# Designing a minibinder for an RNase H-like domain from Austropuccinia psidii

Target, a reverse transcriptase RNase H-like domain-containing protein from Austropuccinia psidii MF-1 (possibly one domain of it): MTQERIKAYEKIRKDLTEAPLLLMPDWNIPFKLYIDACGDGLGAALHQVQIIDDKPTEGPVCYISRQFKPTEARYGASQMESLCLVWALKKLHYYLDGIFFEVITDCNSVKSLLSMKTPNRHMLRWQIAIQEYRGNMTIVHKAEKFTRMLMDLAGGH

Starting binder, 88 residues: SFEEFFSELSKINLTLLARLRNPKTGKLSPKAQELSPEEAAKDPNVVPIAIIVTDSEDFKRLVLALRKDQDTYRSAFAGKQVIVIFIE

The two are predicted to dock like this:
Amino acid sequence: MTQERIKAYEKIRKDLTEAPLLLMPDWNIPFKLYIDACGDGLGAALHQVQIIDDKPTEGPVCYISRQFKPTEARYGASQMESLCLVWALKKLHYYLDGIFFEVITDCNSVKSLLSMKTPNRHMLRWQIAIQEYRGNMTIVHKAEKFTRMLMDLAGGH
Amino acid sequence: SFEEFFSELSKINLTLLARLRNPKTGKLSPKAQELSPEEAAKDPNVVPIAIIVTDSEDFKRLVLALRKDQDTYRSAFAGKQVIVIFIE
Repeated sequence: MTQERIKAYEKIRKDLTEAPLLLMPDWNIPFKLYIDACGDGLGAALHQVQIIDDKPTEGPVCYISRQFKPTEARYGASQMESLCLVWALKKLHYYLDGIFFEVITDCNSVKSLLSMKTPNRHMLRWQIAIQEYRGNMTIVHKAEKFTRMLMDLAGGH
Repeated sequence: SFEEFFSELSKINLTLLARLRNPKTGKLSPKAQELSPEEAAKDPNVVPIAIIVTDSEDFKRLVLALRKDQDTYRSAFAGKQVIVIFIE
């Protein structure tokens, strides 16, 4: 691993050991899915809000990441965020199947993908790929602090 | 048990991220380190915090197993909080 990746991985290990709460998934509770595409890769964090000691408490359940393929590195920012959603839904299928969830993103282009009436061929394939989740999925535009950590796991160079 | 859980998943290539408990003081190490399931099973002072998987089919198998038998999963970690990290 490069020195930058070693530092990034060590930061994530530190953040996990210092996190106040990591959660085991409860498939009776909706999920929150944070996505971000930046630098050299894709990242997503799956969270839940569970009742711990009679208080609603949000914590992470799962992190996923990968680097862009060479062809994907040429995409525009909105395409990268849409790709991130499609990839995350595919990889997290067995967490999300049959469960309500929110997608949290800092990019409005993801909402545009869902509502686009005249998609090009590329966007149409992505619309089809996410179609099974539309009944259970809500898109929320908001920045989230864990997004940077996921990009570091993806190898942020 | 921890051993029983991972023996049922024996074909999954995974790494544990864990803290080490000092047996004299009970304090957890300030940093986590990577261990194999076999290494963790040998040492009762290993406290897992994450399961790391790098292969897509192994990730799928792990999540399917966790969802299918949540009681075994929770029992294997004795109520400890462990998350899954997938790095493709």

The site centers on a target strand running through V61, Y63 and S65, which pairs with the binder's third strand. On one side lies a target helix bearing Y9, R13 and L16. On the other are a helix bearing K91, Y94 and Y95 and a loop through M24 and W27.

All structures and binding outcomes here are computed, not measured. Each design changes the template, the best binder so far, and replaces it only if predicted to bind better.

## 1. F59V, Q70L, F77V

Is F59V with Q70L and F77V an upgrade?

Result: No, a large predicted downgrade, with no reliable bound structure. In the template, binder F59 on helix 3 nestles among target C62, I64, K91, L92 and Y95. On helix 4, Q70 rests against target W27 and F77 grazes target M24. Valine probably cannot fill the space F59 leaves, though any of the changes could contribute.

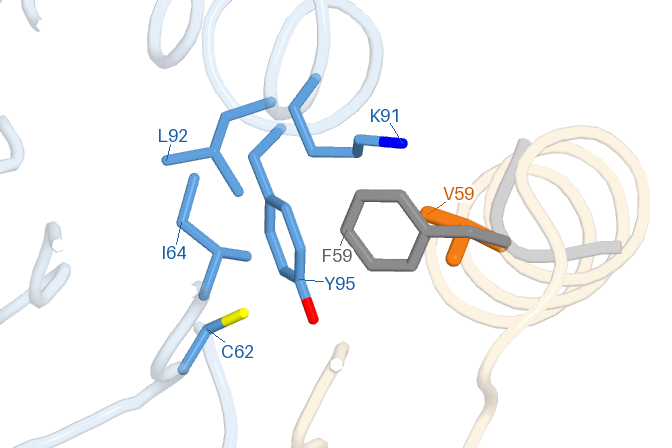
F59V beside target C62, I64, K91, L92 and Y95, with the old side chain gray, the new one orange and target residues blue. Dashes in these pictures mark polar contacts in a single prediction; some don't hold up in repeat predictions, and the text doesn't count them.

## 2. L64Y, E88D

Are L64Y and E88D worth making?

Result: Probably not; binding is predicted to fall. Tyrosine at binder position 64 still meets target Y94. At the binder's C-terminus, D88 keeps its backbone bond to target S65 but loses the salt bridges to target R66 and K91 and the hydrogen bond to W87. Aspartate, one carbon shorter, seems unable to reach them.

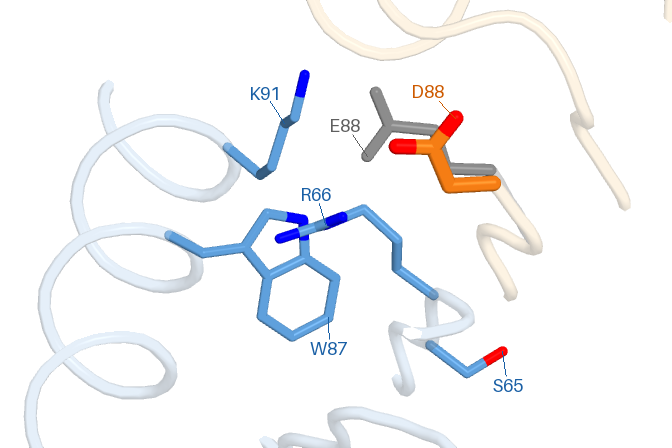
E88D with target S65, R66, W87 and K91.

## 3. R67V, V82R, F86L

Do R67V, V82R and F86L compromise binding?

Result: Yes, predicted binding is compromised. On binder helix 3, V67 touches target W27 and Y94 but cannot make arginine's hydrogen bonds to the backbone of target Y94 and D97, a plausible cost. On strand 3, R82 only brushes the target, while L86 keeps phenylalanine's contacts. Binder F59 also slips away from target L92 and Y95.

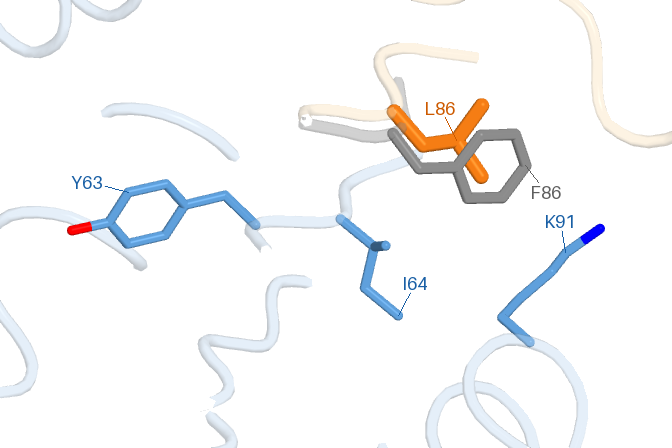
F86L with target Y63, I64 and K91.

## 4. E34D, I49V

How do E34D and I49V look for binding?

Result: Poor; modelled binding deteriorates. Both shorten a side chain. Binder loop residue 34 loses its hydrogen bond and packing with target Y9, while V49 on strand 2 still touches target L16. Reduced reach toward this helix may be responsible, but the changes cannot be separated.

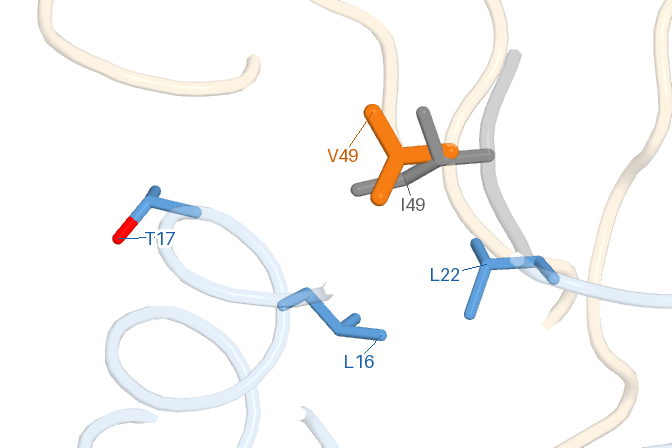
I49V with target L16, T17 and L22.

## 5. P30V, F86D, I87V

Is P30V with F86D and I87V an upgrade?

Result: No, a steep predicted downgrade. The binder shifts, and D86 loses phenylalanine's packing against target I64 and K91 along with its backbone bonds to Y63 and S65. Binder V87 takes over the bond to target S65, and loop residue V30 makes no lasting contact. A charge replacing a hydrophobic side chain likely disrupts the strand pairing.

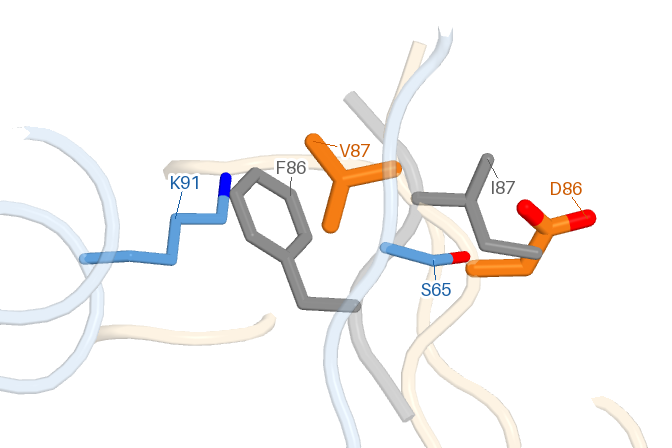
F86D and I87V with target S65 and K91, the old binder overlaid on the new pose.

## 6. E34W, I83E

Would E34W and I83E be worth it?

Result: Probably not; binding is expected to fall sharply. Binder I83 on strand 3 lies against target L16, L22, V61 and Y63, whereas E83 retains only L22. This greasy patch would poorly accommodate a carboxylate. Binder W34 also trades target Y9 for I6.

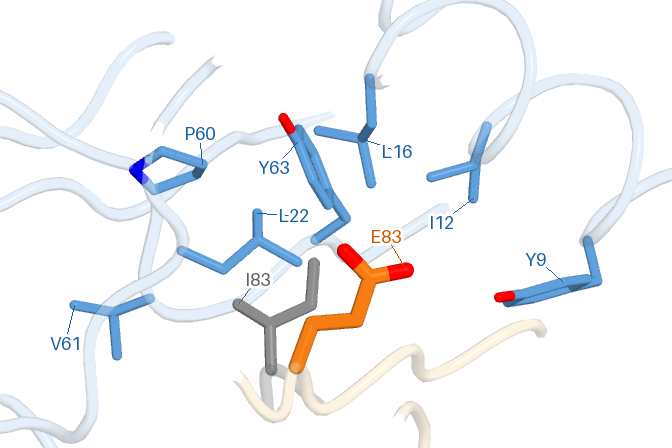
I83E with target Y9, I12, L16, L22, P60, V61 and Y63.

## 7. L17Q, S56D, F86Y

Do L17Q, S56D and F86Y compromise binding?

Result: Yes, the model predicts weaker binding. Yet Q17 on binder strand 1 adds hydrogen bonds to target Y9 and R13, D56 on helix 3 turns a hydrogen bond with target K91 into a salt bridge, and Y86 keeps its contacts. Some packing disappears elsewhere, including binder F59 against target K91, but the contacts offer no clear explanation.

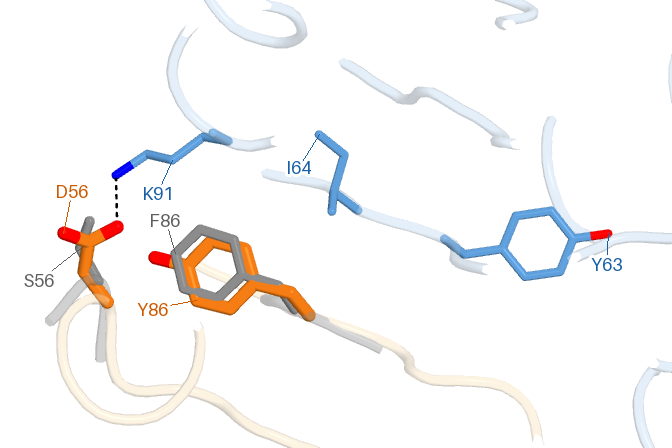
F86Y and S56D with target Y63, I64 and K91.

## 8. S56I, R67I, Y73F

How do S56I, R67I and Y73F look?

Result: Very poor; predicted binding deteriorates greatly. Binder I56 cannot hydrogen-bond to target K91, and I67 cannot bond to the backbone of target Y94 and D97. On helix 4, F73 keeps target M24 but loses P25. Removing polar anchors from both ends of helix 3 may explain the drop.

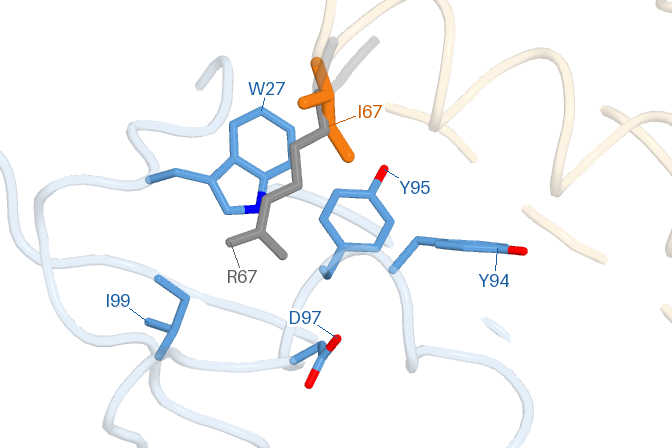
R67I with target W27, Y94, Y95, D97 and I99.

## 9. A32L, I85R

Is A32L with I85R an upgrade?

Result: No, a major predicted downgrade. Binder loop residue L32 leans on target R13 but loses alanine's backbone hydrogen bond to it. On strand 3, R85 keeps target Y63 and exchanges L16 for I12. Placing a charge among these nonpolar side chains is the likelier problem.

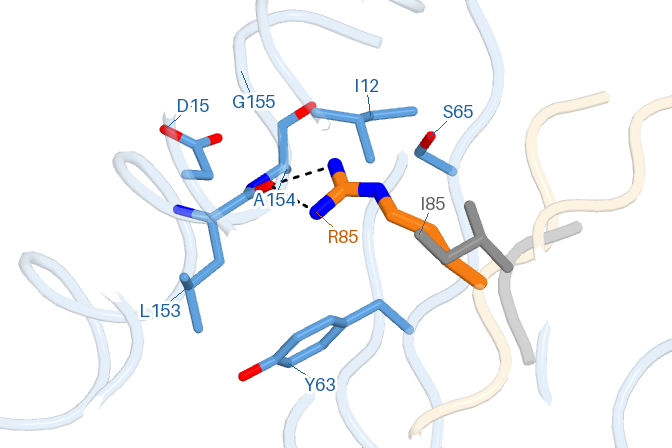
I85R with target I12, D15, Y63, S65, L153, A154 and G155.

## 10. A32P, L64K, R67K

Is it worth making A32P, L64K and R67K?

Result: Probably not; a loss of binding is predicted. Binder P32 keeps the bond to target R13 and adds contact with T17, and K64 still meets target Y94. Binder K67 bonds to the backbone of target Y94 but no longer D97, suggesting that lysine only partly replaces arginine's branched set of donors.

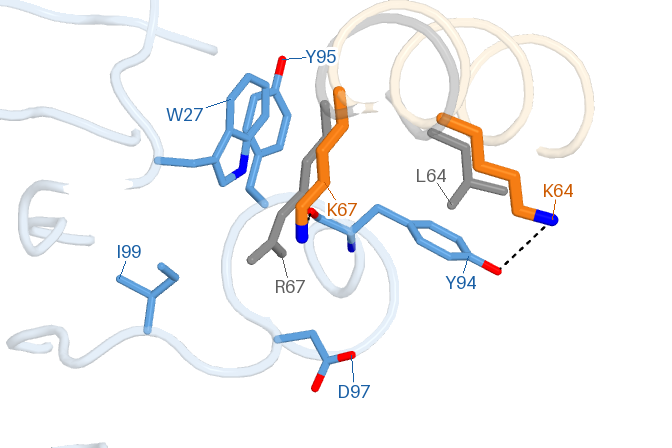
R67K and L64K with target W27, Y94, Y95, D97 and I99.

## 11. K27E, A65V, Y73F

Do K27E, A65V and Y73F compromise binding?

Result: They don't; they strengthen it in the model, and this becomes the template. Neither binder E27, in a loop, nor V65, on helix 3, steadily touches the target, and F73 keeps target M24 while losing P25. Binder I83 gains target P60 and C62, as it also does in some weaker designs, so the contacts leave the gain unexplained. The hydrogen bonds from binder A32 and E34 vanish, suggesting they are dispensable.

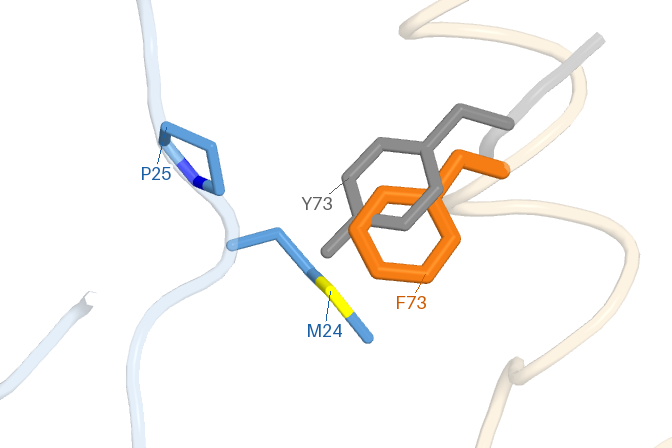
Y73F with target M24 and P25.

## 12. P48R, F77Y

How do P48R and F77Y look for binding?

Result: Promising; predicted binding improves, and both changes join the template. Binder P48 on strand 2 only grazes target R13. R48 lies along target L16 and L22 and hydrogen-bonds to the backbone of L16, A19 and P20, where the helix runs into a loop. Binder Y77 settles more firmly against target M24. Either added contact could supply the gain.

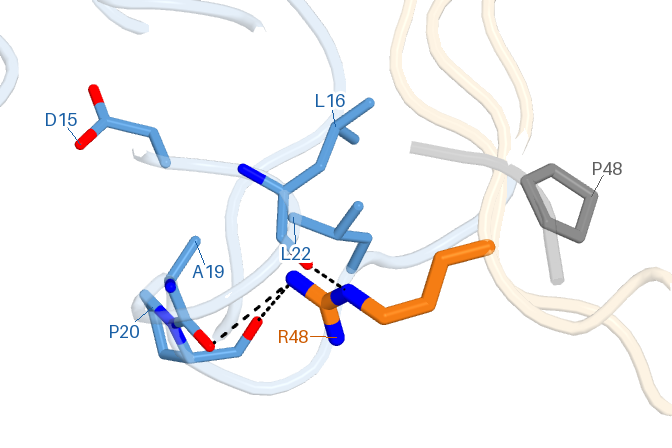
P48R with target D15, L16, A19, P20 and L22, the old binder overlaid on the new pose.

## 13. R48W, L64F, R74E

Is R48W with L64F and R74E an upgrade?

Result: No, more of a sidegrade in the prediction, so the template stays. Binder W48 gives up arginine's hydrogen bonds but still covers target L16 and L22 and adds Y9. Binder F64 keeps target Y94, while E74 on helix 4 loses its bonds to the backbone of target M24 and P25. Bulk at position 48 may matter as much as hydrogen bonding, though effects could be cancelling.

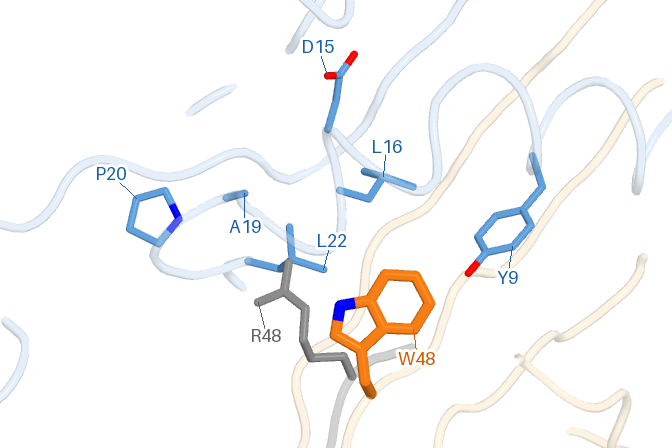
R48W with target Y9, D15, L16, A19, P20 and L22.

## 14. V82F, F86L

Are V82F and F86L worth adding?

Result: Not for binding; little change is expected, and neither is kept. Binder F82 touches target M24 as valine does, and L86 preserves both the strand pairing and the packing against target I64 and K91. Leucine thus seems adequate here, pointing to the other changes as the trouble in design 3.

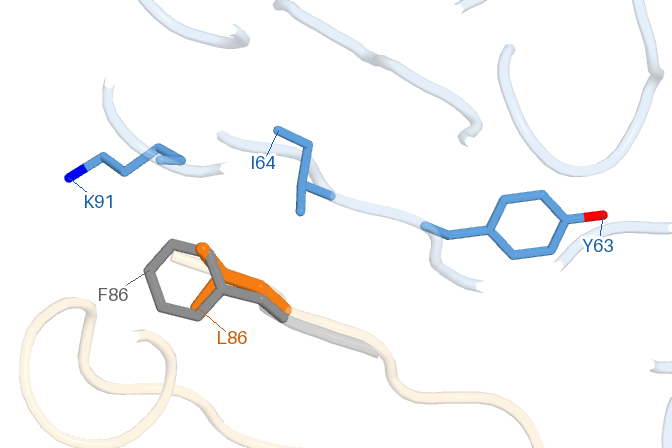
F86L with target Y63, I64 and K91.

## 15. F59R, K60Q, R67W

Do F59R, K60Q and R67W compromise binding?

Result: Yes, severely in the model, which finds no dependable complex. The changes put a charge at binder F59's largely hydrophobic site, alter K60 beside target Y94, and remove the group R67 uses to bond to the target backbone. Their separate costs are unknown.

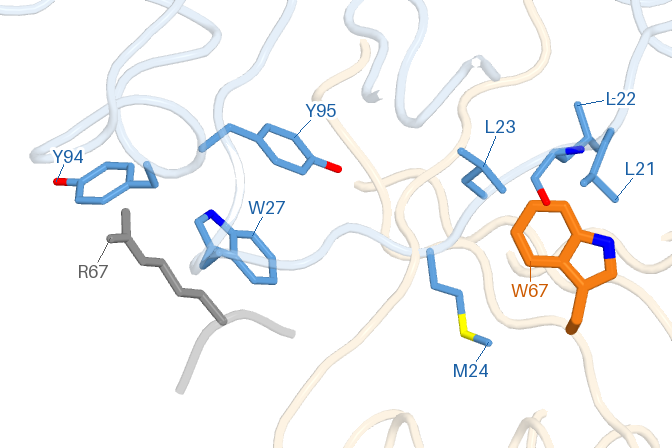
R67W with target L21, L22, L23, M24, W27, Y94 and Y95, the variant overlaid on the earlier design's pose.

## The best design

Design 12 carries K27E, P48R, A65V, Y73F and F77Y. It has a confidently modelled interface and is predicted to bind far better than the start.

Final sequence: SFEEFFSELSKINLTLLARLRNPKTGELSPKAQELSPEEAAKDPNVVRIAIIVTDSEDFKRLVLVLRKDQDTFRSAYAGKQVIVIFIE

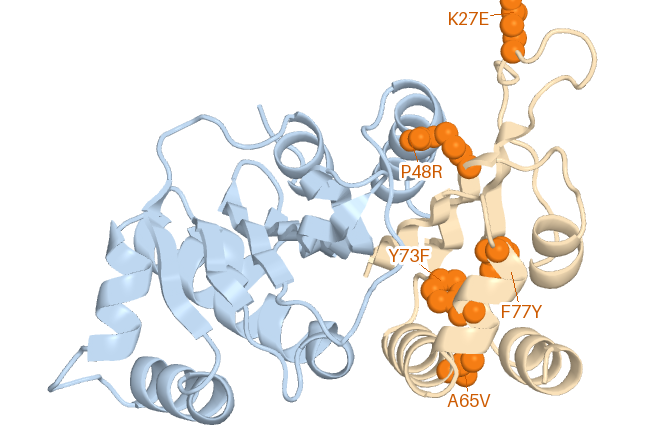
The final complex, with the target pale blue, the binder pale orange and side chains that differ from the start as orange spheres.

## What does this target want?

Because changes come in groups, these preferences are inferences. The predictions favor a binder strand paired with target V61, Y63 and S65, with isoleucine at binder positions 83 and 85 and phenylalanine or leucine at 86. They favor ending it with E88, long enough to reach target R66, W87 and K91.

On binder helix 3, they favor F59 in the hydrophobic pocket and R67 bonding to the backbone of target Y94 and D97. A large residue at binder position 48, arginine or tryptophan, suits target L16 and L22, and aromatics at 73 and 77 suit target M24.

The predictions argue against charges at binder positions 59, 83, 85 and 86, shrinking F59 or E88, and replacing R67.